# Side-chain chemistry at the interface of a minibinder and a bacterial ligand-binding domain

A surface that mixes nonpolar and acidic side chains poses a twofold problem. A binder must cover the greasy patches, yet burying a nearby carboxylate without a polar partner is costly. Such a site occurs on the target considered here, a bacterial transcriptional activator ligand binding domain protein. All structures and outcomes below come from computation, and none has been measured.

Target sequence: MPAAGRVDQEVTMQIDVREQPTRTVAVVRREVRMDELSAFYDTAYGEVERAVAEAGGQVVGTAVGWYHGMPTDMVDVAAGFPVEGLDAGPLAGRVEVVEMPGGRALVALYVGPYDGLGAAWQEVEERRAQDGTDGRGDFWEEYVTDPDPDGDPAANETLLVLPLR

Starting binder, 74 residues: SEEDEEEAEELLEEANAVQRFFFMLLDQYEGYSDEEVAEEFIEFLRDNGFEVSEGVRRIVVRRFLRELRKVRGR

Modelled complex:
């Protein structure tokens, strides 16, 4: 019996086609250089939470990183949360309330450290190609577990969502 | 070394998205050996503002190759 039985106990990433709901999200959206992304995320989620609370809305889901296209030297990214109790439009600061369109999407739950997300996205892309479908052009991650510097990175859960045309 | 391991860990946490985006560009390296792709990844990190010392480079390459082989089936 090989010790690799523990590998079989690791969650194998399932990729499913699902109908995603359209969600109202509060986000900060910017084009940033790749080396500025970490700093952007470090402040953006807090800005969103404060603006939502000040406007009388409510955060109703996990943090989202929403990419509006394949990066070049710049990344068009929106960071924020799904919300309720707010109309579309600007809030305090750089925060805006917008719709994040739903529809059919490839959806996968990745369990593992963040440095495995690239390979996980490639598995999603391979499934899209096998199915013969086209991507919508945007894509996002939902951070089901919050990062914990004292926690086990192998237990992180990140939902990968690739909307389809 | 332990300092290099810690520095590599910190670098990869800061560059998490850069690695993810490099994987999205992997078609450009069809026909490259895994080692050649890893070298391109190191240059991609440097082009995007990350300092990569020799000791840290070795650790980053090792970890990158582990991830690359998952998608290349090797």
């Amino acid at each position: 019996m090989p010790a690799a039985g523990r590998v079989d106990q690791e969650v194998t990433m399932q990729i499913d086609v699902r109908e995603q709901p359209t969600r109202t999200v509060a986000v900060v959206r910017r084009e940033v250089r790749m080396d500025e992304l970490s700093a952007f995320y470090d402040t953006a989620y807090g800005e969103v939470e404060r603006a939502v609370a000040e406007a009388g809305g409510q955060v109703v889901g996990t943090a989202v990183g929403w990419y509006h296209g394949m990066p070049t030297d710049m990344v068009d990214v929106a960071a924020g949360f799904p919300v309720e109790g707010l109309d579309a439009g600007p809030l305090a600061g750089r925060v805006e309330v917008v719709e994040m369109p739903g529809g059919r999407a490839l959806v996968a739950l990745y369990v593992g450290p963040y440095d495995g997300l690239g390979a996980a996205w490639q598995e999603v892309e391979e499934r899209r190609a096998q199915d013969g479908t086209d991507g919508r052009g945007d894509f996002w991650e939902e951070y089901v577990t919050d990062p914990d510097p004292d926690g086990d990175p192998a237990a992180n859960e990140t939902l990968l969502v690739l909307p389809l045309r | 070394s332990e300092e290099d391991e810690e520095e590599a860990e910190e670098l990869l946490e800061e560059a998490n998205a850069v690695q993810r985006f490099f994987f999205m560009l992997l078609d450009q390296y069809e026909g490259y050996s895994d080692e050649e792709v890893a070298e391109e990844f190191i240059e991609f990190l440097r082009d995007n503002g990350f300092e990569v010392s020799e000791g840290v480079r070795r650790i980053v390459v090792r970890r990158f190759l582990r991830e690359l082989r998952k998608v290349r089936g090797r």

The binder's first helix runs across the site. Its F21 sits among target M34, L37, Y67, P71 and V75, while its F23 lies against the target helix bearing G118, A119 and Q122. The second helix and following loop meet target M34 and D35, and the third helix approaches target D115 and A119. Every mutation is in the binder, and each variant is built on and compared with the best design so far.

## 1. E67R

With E67R, the modelled interface deteriorates. The original glutamate, in the third helix, lies near target D115, so arginine might be expected to turn repulsion into attraction. Instead, the variant cannot be placed reliably. Binder R63 and R66 already pair with D115, and another arginine may overload the area with positive charge.

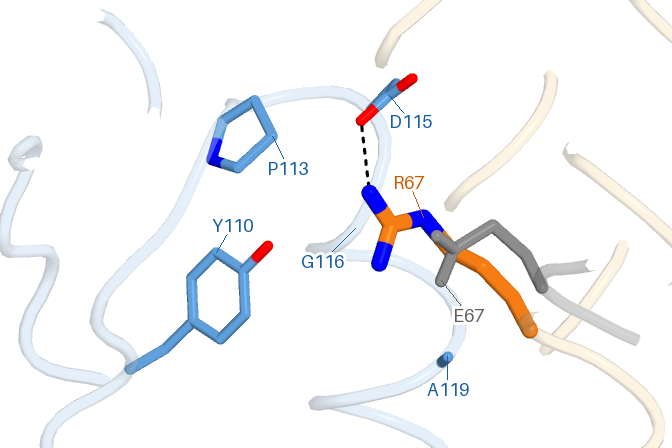
E67R near target D115 and A119, with the old side chain gray, the new one orange and target residues blue. Only one of the repeated predictions is pictured each time, with dashes for its possible hydrogen bonds; the description keeps to bonds found in a majority of the models.

## 2. V18P

V18P greatly improves the modelled interface. Proline, like valine, rests against target M34 from the first helix. Binder F50 now also reaches M34 and K70 meets target A119, although F23 loses its backbone hydrogen bond to Q122 and E67 eases away from D115. Proline restricts the backbone and often bends a helix, so it may adjust how the binder sits. The mutation is carried forward.

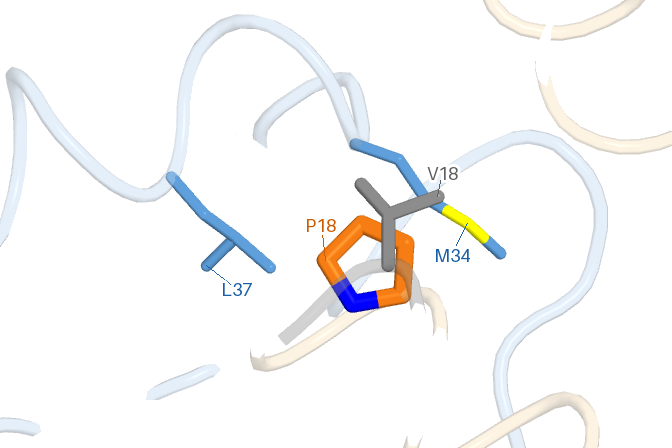
V18P beside target M34 and L37.

## 3. F50H

The modelled interface deteriorates sharply with F50H. The loop phenylalanine covers target M34 and D35, whereas the histidine variant has no dependable placement. A smaller, more polar ring is probably a poorer cover for the methionine.

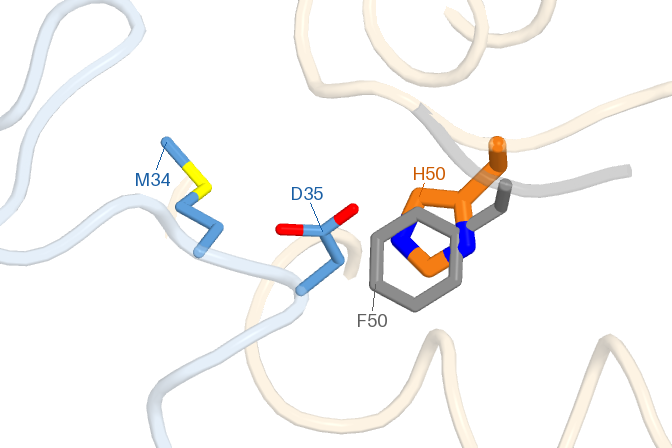
F50H beside target M34 and D35.

## 4. P18H/E67D

Combining P18H and E67D causes a large deterioration of the modelled interface. The pair removes the proline next to target M34 and shortens the acidic side chain near target D115. The resulting binding geometry is uncertain, and either mutation could be responsible.

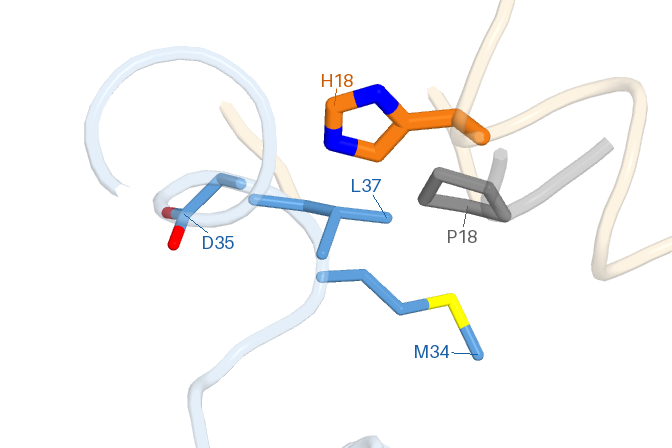
P18H near target M34, D35 and L37.

## 5. F23H

F23H also makes the modelled interface deteriorate severely. The phenylalanine lies over target G118 and A119, and with histidine no trustworthy arrangement emerges. Glycine and alanine leave a flat patch on the target helix, which plausibly favors a broad nonpolar ring.

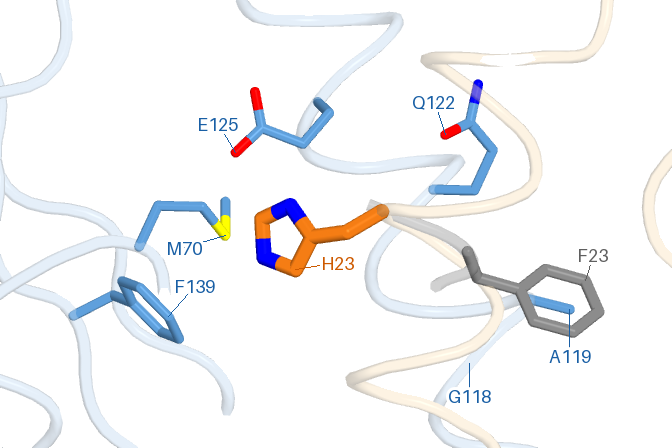
F23H, laid onto the earlier design's pose, near target G118, A119 and Q122.

## 6. K70H

Under K70H, the modelled interface deteriorates. The lysine reaches from the third helix to target A119, whereas histidine touches target E10 instead. Binder F23 also loses A119, suggesting that the new contact does not make up for uncovering this alanine.

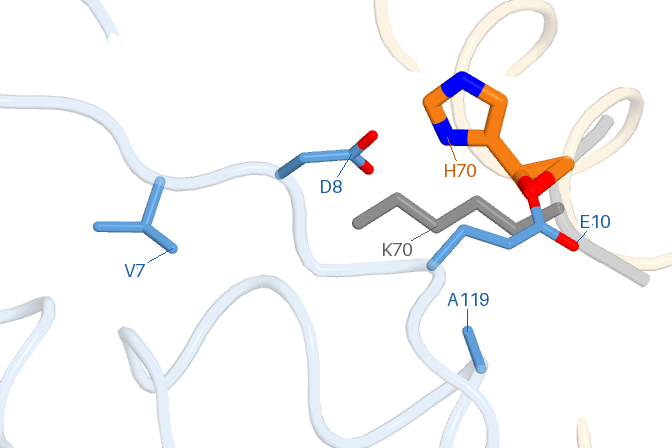
K70H with target V7, D8, E10 and A119.

## 7. G49K

G49K leads the modelled interface to deteriorate. Both glycine and lysine only graze target D35, and the added charge forms no salt bridge. The contacts do not explain the result, though the loop may need a backbone conformation that glycine adopts more easily.

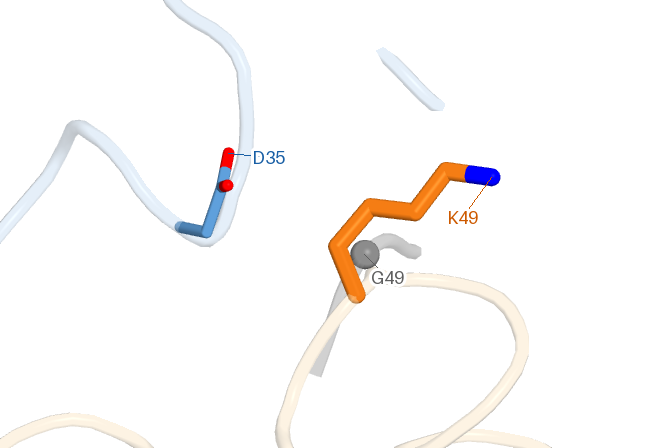
G49K near target D35.

## 8. F23V/L26Q

The modelled interface deteriorates greatly with F23V/L26Q. Beforehand, F23 covers target G118 and A119, and L26 leans on target Q122; afterwards, the binder's position is unresolved. Both mutations withdraw nonpolar surface from the same target helix, but their shares of the loss cannot be separated.

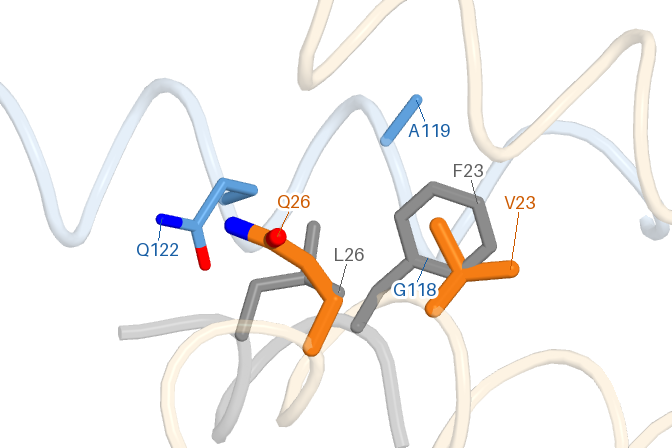
F23V/L26Q beside target G118, A119 and Q122.

## 9. L25Q

L25Q improves the modelled interface. Glutamine keeps the contact that leucine makes from the first helix to target M70, so the contacts offer no clear explanation. Possibly a polar tip suits a partly exposed position while the methylene groups still meet the methionine. The best design so far is now V18P/L25Q.

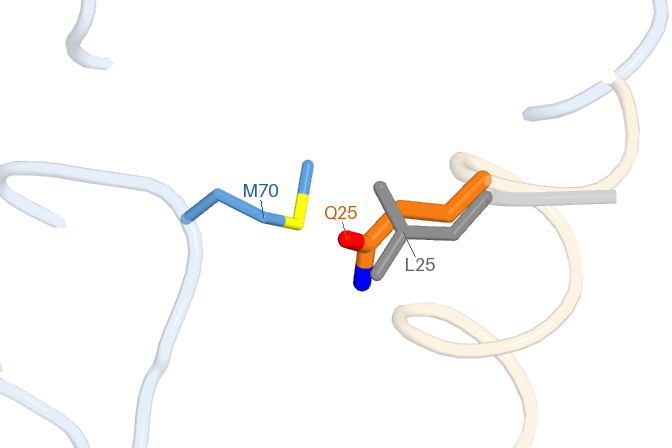
L25Q beside target M70.

## 10. F21L/E67S

With F21L/E67S, the modelled interface deteriorates substantially. Leucine retains target M34, Y67, P71, V75 and F139 but no longer reaches L37. Serine removes the like charge near target D115 and scarcely meets that residue. Binder N16 also loses its hydrogen bond to the Y114 backbone, and F23 loses A119 and Q122. An underfilled pocket is plausible, although E67S may contribute.

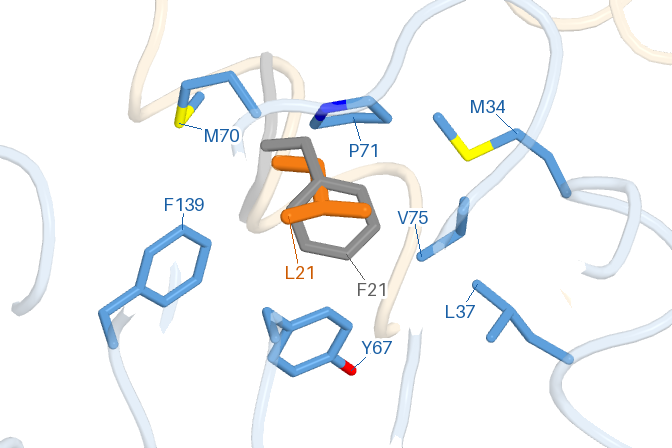
F21L among target M34, L37, Y67, M70, P71, V75 and F139.

## 11. F50H

F50H, now made on the V18P/L25Q background, again produces a large deterioration of the modelled interface. This time the histidine can be located: it has lost target M34 and only brushes D35. This supports the inference that the loop needs a nonpolar ring against the methionine.

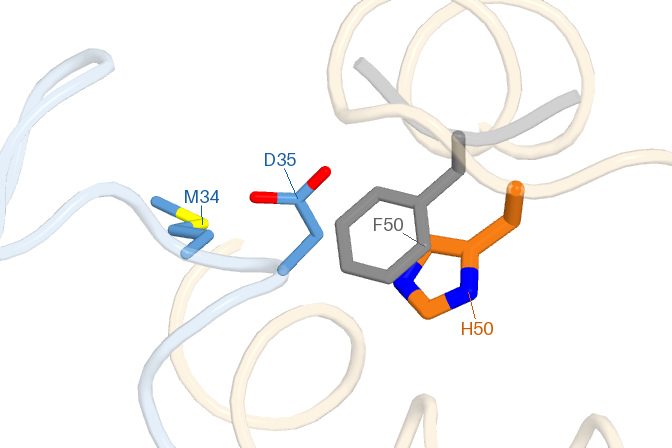
F50H next to target M34 and D35.

## 12. R20E/N48H

The modelled interface improves with R20E/N48H. In the first helix, E20 keeps the arginine's contacts with target L117, G118 and W121 and gains a hydrogen bond to W121, but a salt bridge to target E141 gives way to a like-charge approach. In the second helix, H48 stays against target M34 and adds a hydrogen bond to the T72 backbone.

Elsewhere, binder E14 settles against target S38, and N16 loses its hydrogen bond to the Y114 backbone. The new hydrogen bonds may outweigh the losses, but neither mutation can be credited alone. Both join the best design so far.

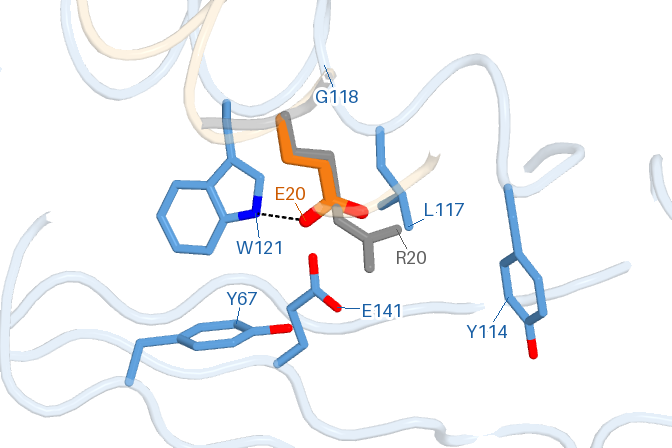
R20E among target Y67, Y114, L117, G118, W121 and E141.

## 13. F21Q

F21Q makes the modelled interface deteriorate markedly. Phenylalanine fills a pocket lined by target M34, L37, Y67, M70, P71, V75 and F139, of which glutamine keeps only M34 and P71. Binder F50 also loses M34, despite a regained hydrogen bond from Q19 to the D115 backbone. A smaller, polar side chain appears unable to fill this hydrophobic space.

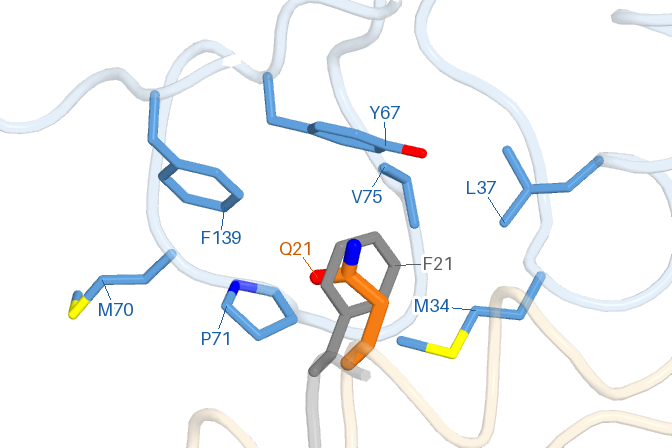
F21Q among target M34, L37, Y67, M70, P71, V75 and F139.

## 14. V71A

V71A leaves the modelled interface essentially unchanged. Alanine preserves the valine's contacts from the third helix to target A119 and Q122, although binder F23 loses A119. The extra methyl groups of valine seem dispensable, but the mutation brings no gain and is not retained.

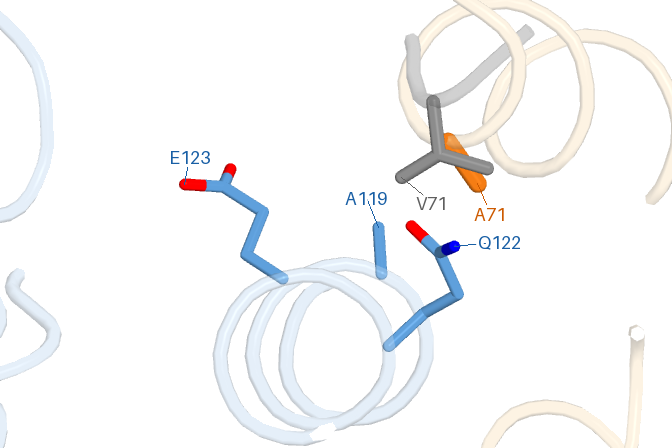
V71A beside target A119, Q122 and E123.

## 15. F23S/F50T

A large deterioration of the modelled interface follows F23S/F50T. Small hydroxyl-bearing residues replace the ring over target G118, A119 and Q122 and the ring over target M34 and D35, and no reliable complex is predicted. Histidine is unfavorable at each position separately, so both mutations may contribute here.

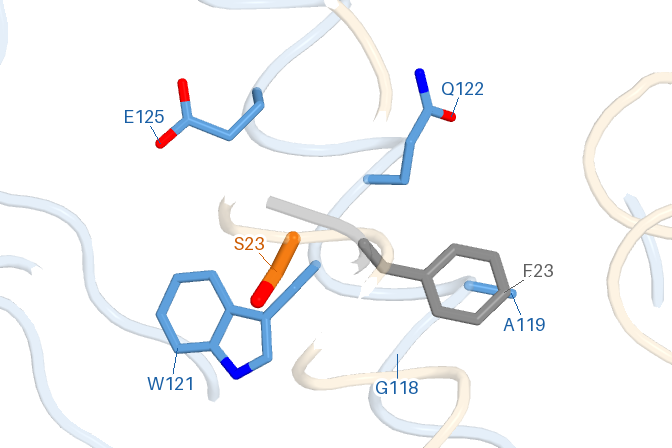
F23S, laid onto the earlier design's pose, near target G118, A119 and Q122.

## 16. E67D

With E67D alone, the modelled interface deteriorates. Glutamate sits close to the like-charged target D115, while the shorter aspartate only skims D115 and A119. Binder A17 also loses target L37. Since arginine is unfavorable too, relieving the apparent repulsion seems insufficient; glutamate may help hold the third helix in shape.

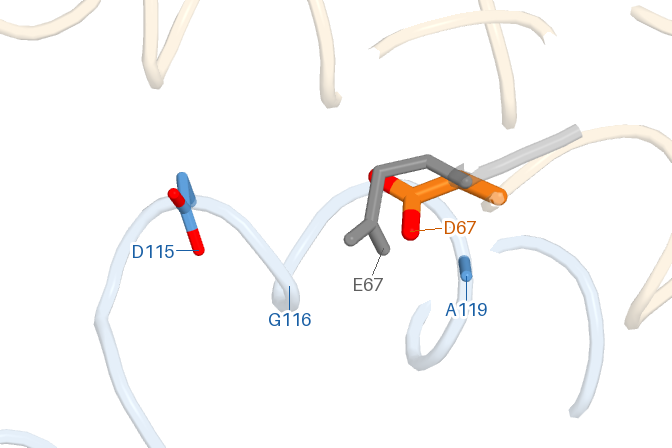
E67D near target D115, G116 and A119.

## 17. F23L/V71A

The modelled interface deteriorates under F23L/V71A. Leucine keeps target G118 but loses A119 and Q122, both of which A71 still touches. Binder N16 and Q19 gain contacts with target D115, while E14 loses S38 and M24 loses E125. Because V71A alone is neutral, F23L is the likelier cause, suggesting that leucine covers the flat patch less well than a ring.

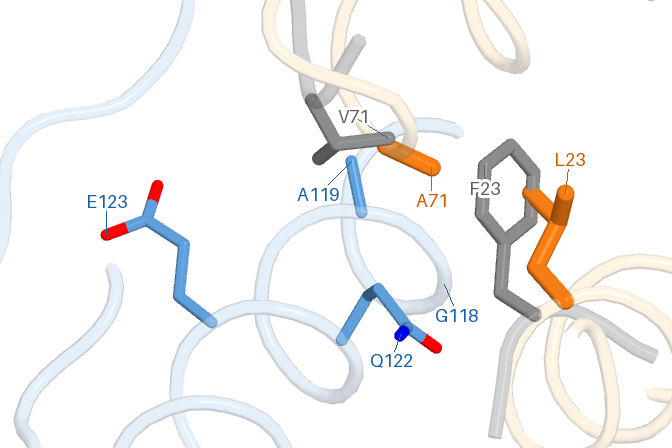
F23L/V71A beside target G118, A119, Q122 and E123.

## 18. F21A

F21A causes the modelled interface to deteriorate steeply. Of the pocket residues that phenylalanine meets, alanine retains only target M34 and P71. Binder Q25 loses target M70 and F50 loses M34, and hydrogen bonds regained by Q19 and the F23 backbone do not compensate. Alanine is nonpolar yet fares poorly like glutamine, implying that the pocket needs volume.

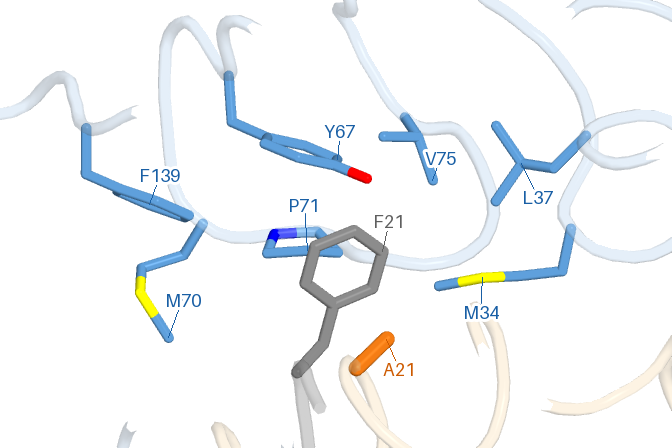
F21A among target M34, L37, Y67, M70, P71, V75 and F139.

## What the predictions favor at this site

The best design overall is V18P/R20E/L25Q/N48H. Its modelled interface is greatly improved over the start and is predicted with confidence.

Final binder: SEEDEEEAEELLEEANAPQEFFFMQLDQYEGYSDEEVAEEFIEFLRDHGFEVSEGVRRIVVRRFLRELRKVRGR

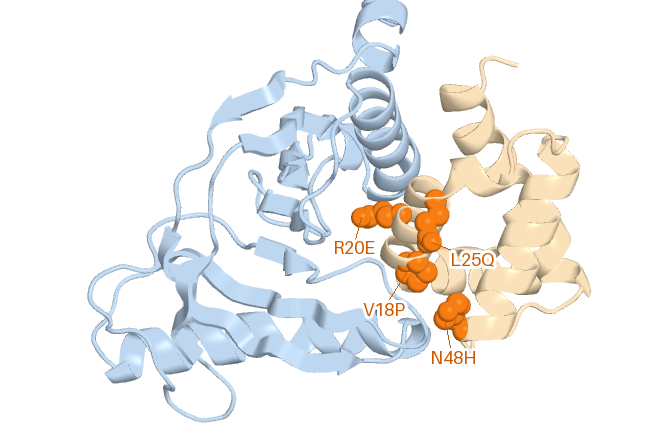
The final complex, with the target pale blue, the binder pale orange and side chains that differ from the start as orange spheres.

The predictions favor an interface carried by large nonpolar rings: binder F21 in the pocket around target L37, Y67 and F139, F23 over target G118 and A119, and F50 against target M34. Binder M24, F44 and L26 add nonpolar contacts, though none is varied alone. Proline at binder position 18, beside M34, gives the largest computed gain.

Around this core, the predictions favor glutamine at position 25 and the pair E20 and H48, which hydrogen-bond to target W121 and the T72 backbone. They also favor keeping binder G49, E67 and K70, while position 71 accepts valine or alanine.

The changes to avoid are smaller or more polar replacements for F21, F23 and F50, and positive charges added merely because a target acid is near. In these models, covering the nonpolar surface appears to matter more than matching every charge.